# Side-chain recognition between a minibinder and a LysR family regulator

The target is a LysR family transcriptional regulator from Enterobacterales, possibly a single domain of it.

Target sequence: MISGFKKIDAFVAVVESGSFEGASIRLNVTASAVSLRVRSLEIELGFKLITRKRPCELTAAGASIYRHALQLQEIKTNMQKALAPFLVTPDKGA

Starting minibinder: GEEEEEEESELSEKKMEMLKIVAKIAKEFIELVLELIAEGVELIIEEAEEEGEDEEEVIEKIKRLVKALKKQVKDFFEWAKKQLKKILKSQ

Modelled complex:
Amino acid sequence: MISGFKKIDAFVAVVESGSFEGASIRLNVTASAVSLRVRSLEIELGFKLITRKRPCELTAAGASIYRHALQLQEIKTNMQKALAPFLVTPDKGA
Amino acid sequence: GEEEEEEESELSEKKMEMLKIVAKIAKEFIELVLELIAEGVELIIEEAEEEGEDEEEVIEKIKRLVKALKKQVKDFFEWAKKQLKKILKSQ
């Protein structure tokens, strides 16, 4: 599966909803899972992306990464759209 | 019969068009990952200059960044390849 997109999705959800709780509702996972995914992304990238405030604030690095995260999500969506018609075999008709 | 052959030909053409789109999206993904590596390296270097980190610390952060992003590329292409195998095996 595309496991790395889970971390990107969690980060975007926190930024757009303003909280880990809002992101957890949007993604249908626990707030703890959202926090772990964002923290894991920060560790992999080597810098903090979000403060743990209400509302959550982007760091300067976070703002840069957020732009890339949106583009990654678009790429995922475009790939799914390109493949989807061929993953459901249409009826050949009568 | 003739209808069946025409439908198979149209499906084959649609699959080829889909493959061209998939290739374009795969290229866009690689380009974006490379941009992310470049920006991540710049951010790591900027932090190192502000924090006074030595070269070994910087190199290790860059290695971690590249390793994480390589895994992303691998996972993305493995996923895409799995989907394509399903599509191309179904006749």

No affinity has been measured here, and every structure and outcome is a computed prediction.

## The patch around target Glu44 and Leu45

With A68F, the modelled interface improves. Ala68, in the binder's second helix, touches only target Glu44, whereas phenylalanine also reaches Leu41 and Leu45. The ring probably covers nonpolar surface that a methyl group leaves exposed. Elsewhere, binder Phe29 gains target Phe5, while binder Gln72 and Phe76 lose their packing on target Gly4 and Ile75, respectively. This mutant becomes the working design.

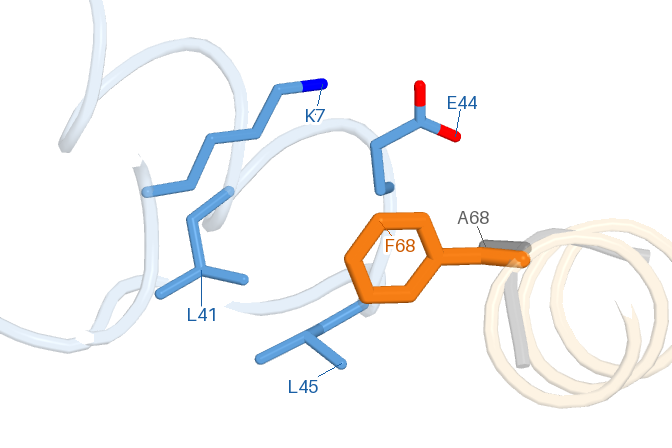
A68F beside target Lys7, Leu41, Glu44 and Leu45, with the old side chain gray, the new one orange and target residues blue. Only one of the repeated predictions is pictured each time, with dashes for its possible hydrogen bonds; some don't hold up in repeat predictions, and the text doesn't count them.

Predicted affinity falls with R64P. Binder Arg64 lies against target Ile43 and Glu44, but proline only grazes Glu44. Losing a long, positive side chain beside an acidic residue may explain the cost, as may proline's tendency to disrupt a helix.

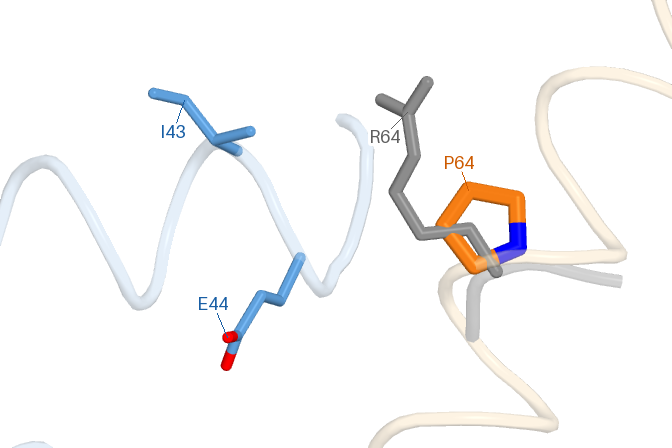
R64P beside target Ile43 and Glu44.

## Target Leu83 and Phe86, and the margins of the site

The mutant W79N+Q83F+I87Y comes out behind in the prediction. Binder Trp79 spans target Ile2, Met79, Gln80 and Leu83, of which asparagine keeps only Ile2. The new binder Phe83 adds target Phe86, but Tyr87 gives up target Leu83 and Leu87. Removing the broad indole surface is a plausible cause, although the edits are not tested separately.

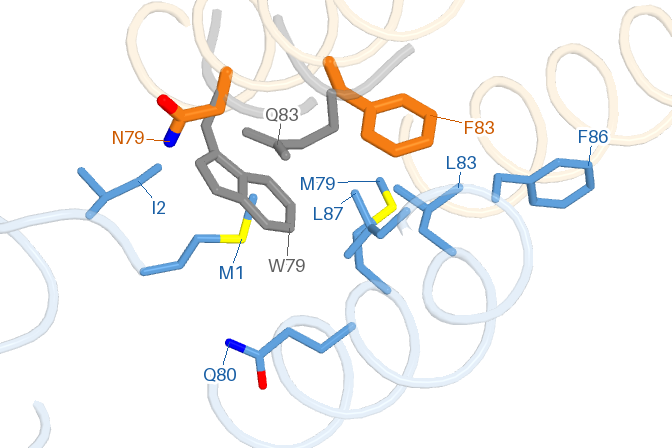
W79N and Q83F with target Ile2, Met79, Gln80, Leu83, Phe86 and Leu87.

F68H is computed to be unfavorable. Histidine forms a hydrogen bond to target Glu44 but lets go of Leu41 and Leu45. As with alanine, the leucines go uncovered, which suggests that hydrophobic coverage is worth more here than an added polar bond.

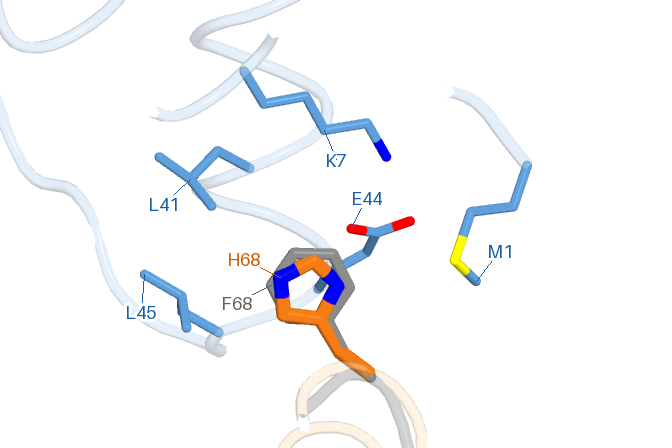
F68H beside target Leu41, Glu44 and Leu45.

Under K14M+L32F+K61S, the modelled interface deteriorates sharply. In the working design, binder Lys14 rests on target Phe86, binder Leu32 fits against target Gln71, Leu72 and Ile75, and binder Lys61 just brushes target Gly46. The mutant cannot be placed reliably on the target, so its contacts are unknown. A ring at position 32 might crowd the target helix, but any of the edits could be responsible.

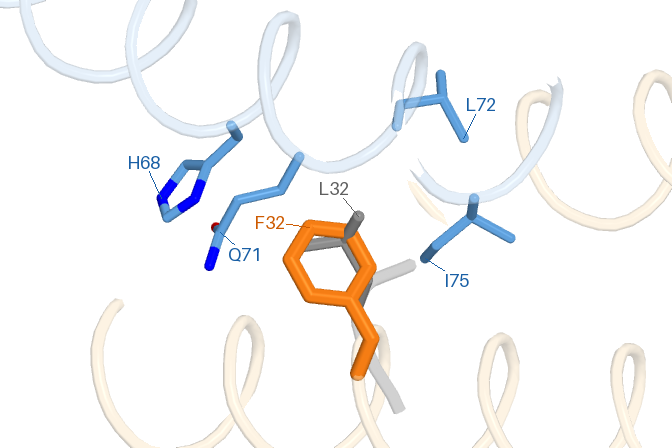
L32F with target His68, Gln71, Leu72 and Ile75.

M18F+A80K+I87T is far inferior by the score. Binder Phe18 adds target Leu83 to the Phe86 contact that methionine makes, and Lys80 reaches target Met79, where alanine has no steady partner. The smaller, more polar Thr87, however, keeps Phe86 while losing target Leu83 and Leu87. Binder Leu11, Lys14 and Lys15 also leave Phe86. The new contacts may be poor compensation for looser packing at this end.

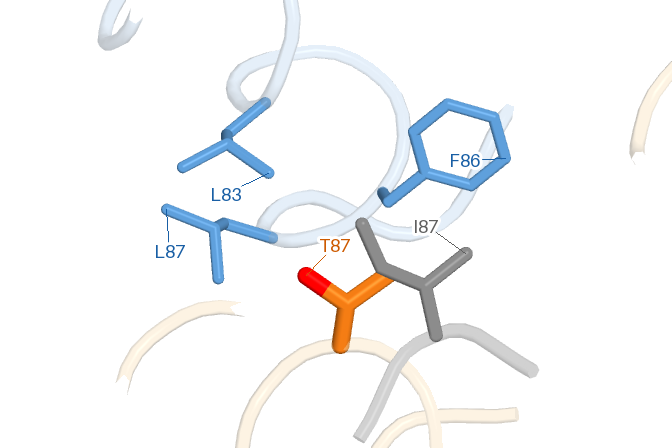
I87T with target Leu83, Phe86 and Leu87.

For L65I+Q72L+I87E, predicted affinity drops. Binder Ile65 keeps leucine's contact with target Leu45. Binder Leu72 packs against target Gly4, Phe5, Ile8 and Leu72, where glutamine only skims Gly4 and Phe5. Binder Glu87 loses target Leu83 and brings a charge beside Phe86 and Leu87, a mismatch that could outweigh the extra packing.

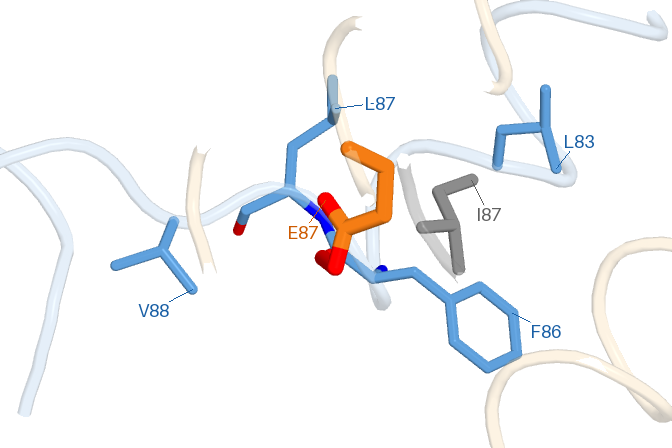
I87E with target Leu83, Phe86, Leu87 and Val88.

E17Q leaves the prediction essentially unchanged and is not carried forward. Neither glutamate nor glutamine at this first-helix position touches the target consistently, so removing the charge presumably matters little.

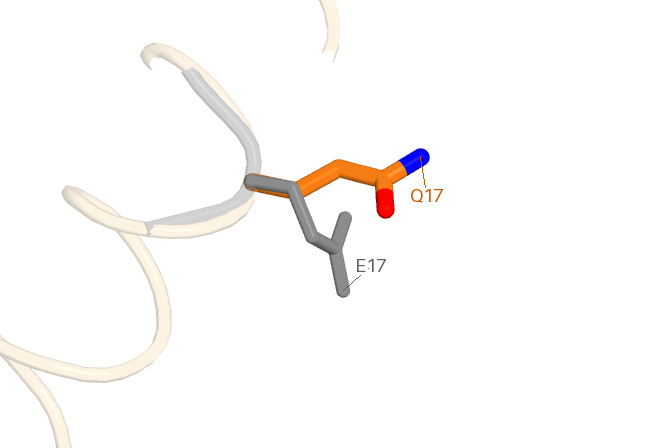
E17Q, with no target residue near enough to be drawn.

With E47F, the design comes out behind in the prediction. Binder Glu47 lightly touches the target's Gly46–Phe47 loop, and phenylalanine finds no lasting contact. The small change in contacts does not readily explain the result, though a hydrophobic ring without a partner has little to offer.

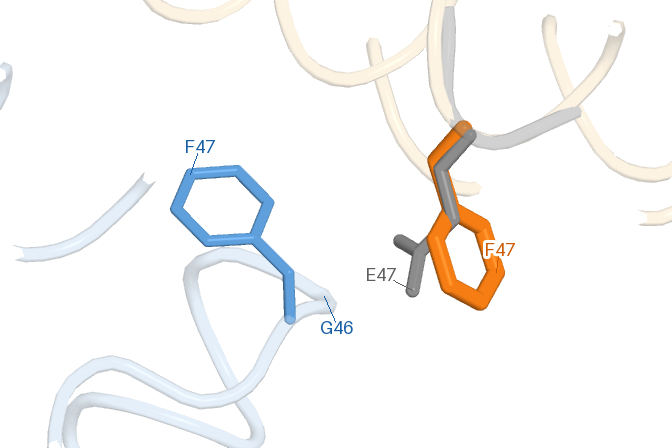
E47F near target Gly46 and Phe47.

I87L is computed to be strongly unfavorable. Leucine retains target Phe86 and Leu87 but loses Leu83, which binder Leu84 also releases, although binder Met18 picks it up. Because leucine and isoleucine are isomers, shape appears to matter beyond hydrophobicity. Tyrosine, threonine, glutamate and leucine at binder position 87 all miss target Leu83, but only this mutant isolates the position.

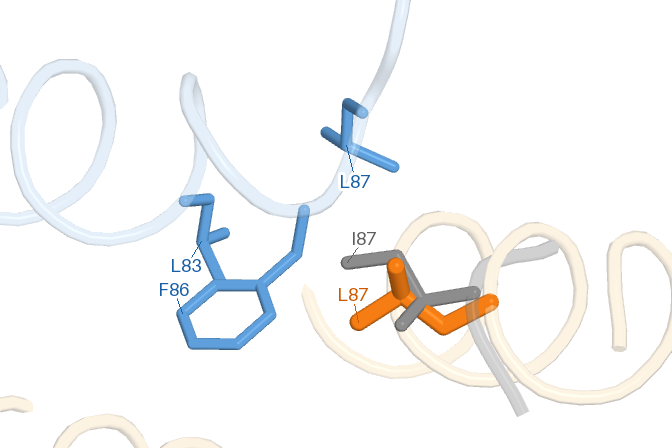
I87L with target Leu83, Phe86 and Leu87.

## The central target helix and its flanks

The modelled interface deteriorates with I25M. Binder Ile25 packs against target Asn78 and Met79, while methionine keeps only Met79. Binder Val22 loses Met79, and binder Leu11 and Lys15 lose target Phe86. A compact, branched side chain may support the local packing better than a flexible one.

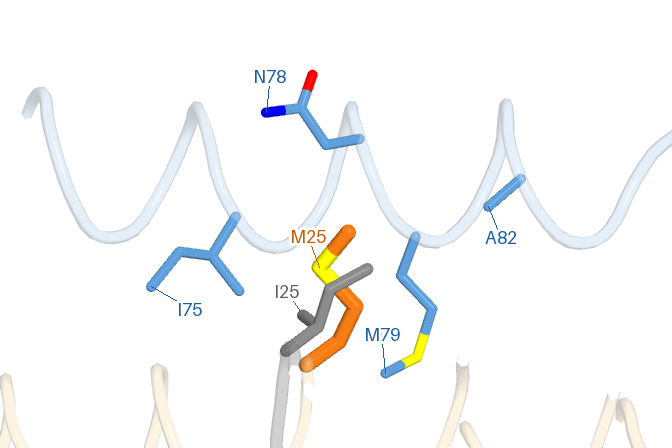
I25M with target Ile75, Asn78, Met79 and Ala82.

Predicted affinity falls steeply for K14I+F29G+L65F. Beforehand, binder Lys14 touches target Phe86, binder Phe29 covers target Phe5, Leu72 and Ile75, and binder Leu65 meets target Leu45. Afterward, no dependable binding arrangement emerges. Glycine removes a central ring and tends to destabilize helices, making F29G a reasonable but unproven suspect.

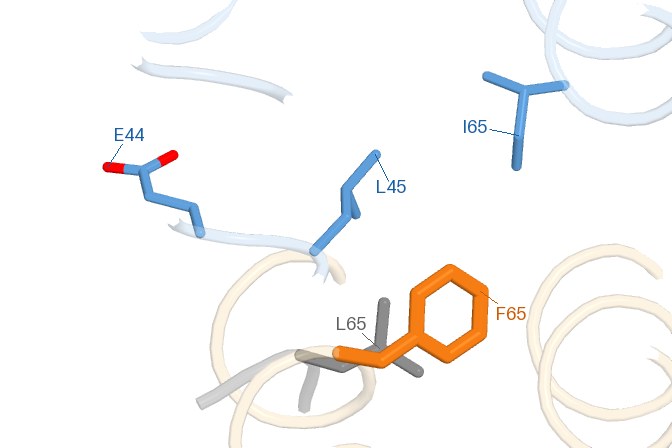
L65F with target Glu44, Leu45 and Ile65.

Q72S is about level with the working design by the score and is not kept. Binder Gln72 makes only glancing contact with target Gly4 and Phe5, and serine makes no steady contact, while binder Phe76 regains target Ile75. In this setting, the glutamine seems to contribute little.

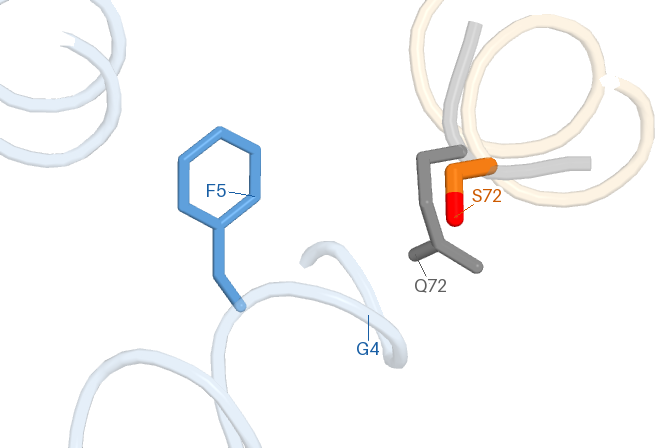
Q72S near target Gly4 and Phe5.

With M18I+L32V+L65N, predicted affinity rises. Binder Ile18 preserves methionine's contact with target Phe86. The smaller Val32 keeps target Gln71, Leu72 and Ile75 and adds His68. Binder Asn65 still packs on target Leu45, but now also hydrogen-bonds to its backbone and forms a backbone-to-backbone hydrogen bond with target Glu44. Binder Glu28, Leu69 and Phe76 gain target Ile75, Leu45 and Lys76, respectively.

A closer fit and new polar anchoring may both help, but no edit can be credited alone. Binder Leu11 and Lys15 lose target Phe86 here too, and binder Ile25 loses target Asn78, so those losses need not explain the earlier declines. This mutant becomes the working design.

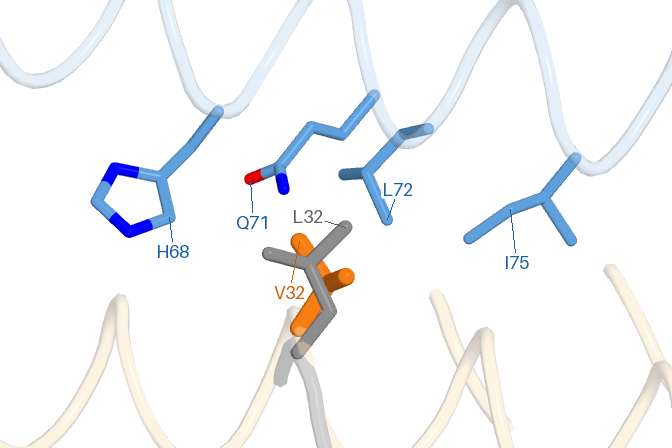
L32V with target His68, Gln71, Leu72 and Ile75.

I44Q+Q72H+Q83Y is inferior by the score. Binder Gln44 keeps isoleucine's packing on target Phe47 and adds hydrogen bonds to the backbone of Leu45 and Gly46. Binder Tyr83 stays on target Leu83 and bonds to the backbone of Gln80. Binder His72 adds target Ile8 but lacks the hydrogen bond that Gln72 makes to the target Phe5 backbone in the working design. The contacts offer no clear explanation, although new hydrogen bonds must repay the cost of taking polar groups out of water.

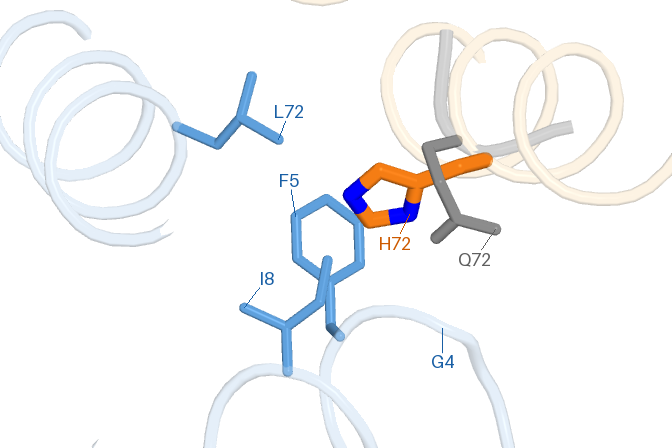
Q72H with target Gly4, Phe5, Ile8 and Leu72.

F29Y makes no clear difference to the prediction and is not adopted. Tyrosine keeps target Leu72 and Ile75 but gives up Phe5 and Lys76. Binder Asp75 and Trp79 pick up Phe5 and Lys76, respectively, perhaps offsetting the loss. The site appears to accept either ring.

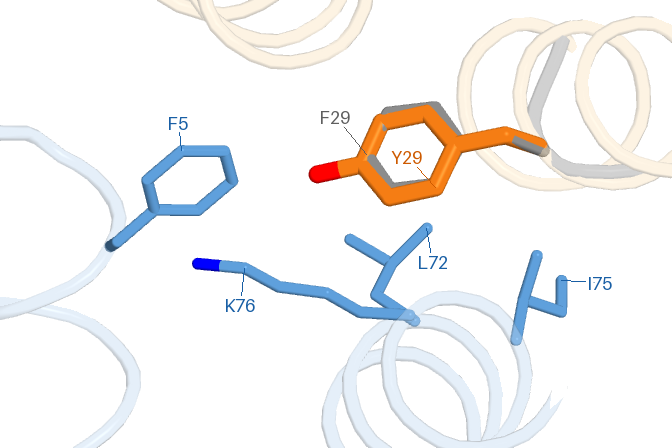
F29Y with target Phe5, Leu72, Ile75 and Lys76.

## What the target asks of a binder

The best design carries M18I+L32V+L65N+A68F. It comes out ahead of the starting design in the prediction, and its interface is modelled with confidence.

Final sequence: GEEEEEEESELSEKKMEILKIVAKIAKEFIEVVLELIAEGVELIIEEAEEEGEDEEEVIEKIKRNVKFLKKQVKDFFEWAKKQLKKILKSQ

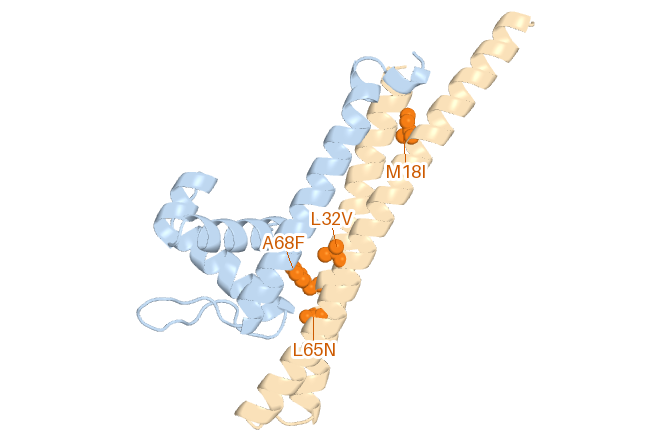
The final complex, with the target pale blue, the binder pale orange and side chains that differ from the start as orange spheres.

The predictions favor a largely hydrophobic face with closely matched shapes. Edits made alone give the firmest evidence. Binder position 68 prefers phenylalanine across target Leu41, Glu44 and Leu45. Position 87 prefers isoleucine against target Leu83, Phe86 and Leu87, and position 25 prefers isoleucine at target Met79. Arginine suits position 64, beside target Glu44, better than proline does, and either phenylalanine or tyrosine serves at 29, over target Leu72 and Ile75.

Binder Ile18, Val32 and Asn65 are favored as a set, combining branched nonpolar side chains with hydrogen bonding to the target backbone. Binder Trp79, on target Met79 and Gln80, seems worth keeping, though it is never changed alone. Binder Glu35 and Glu39 supply polar contacts to target His68, Ser64 and Arg67, but their value is untested.

The predictions argue against proline at binder position 64, alanine or histidine at 68, methionine at 25, a partnerless ring at 47 and even the conservative leucine at 87. Glycine at 29 and phenylalanine at 32 remain suspect on weaker evidence. Extra contacts alone do not ensure higher predicted affinity, and the modelled gains come where the main hydrophobic packing is preserved.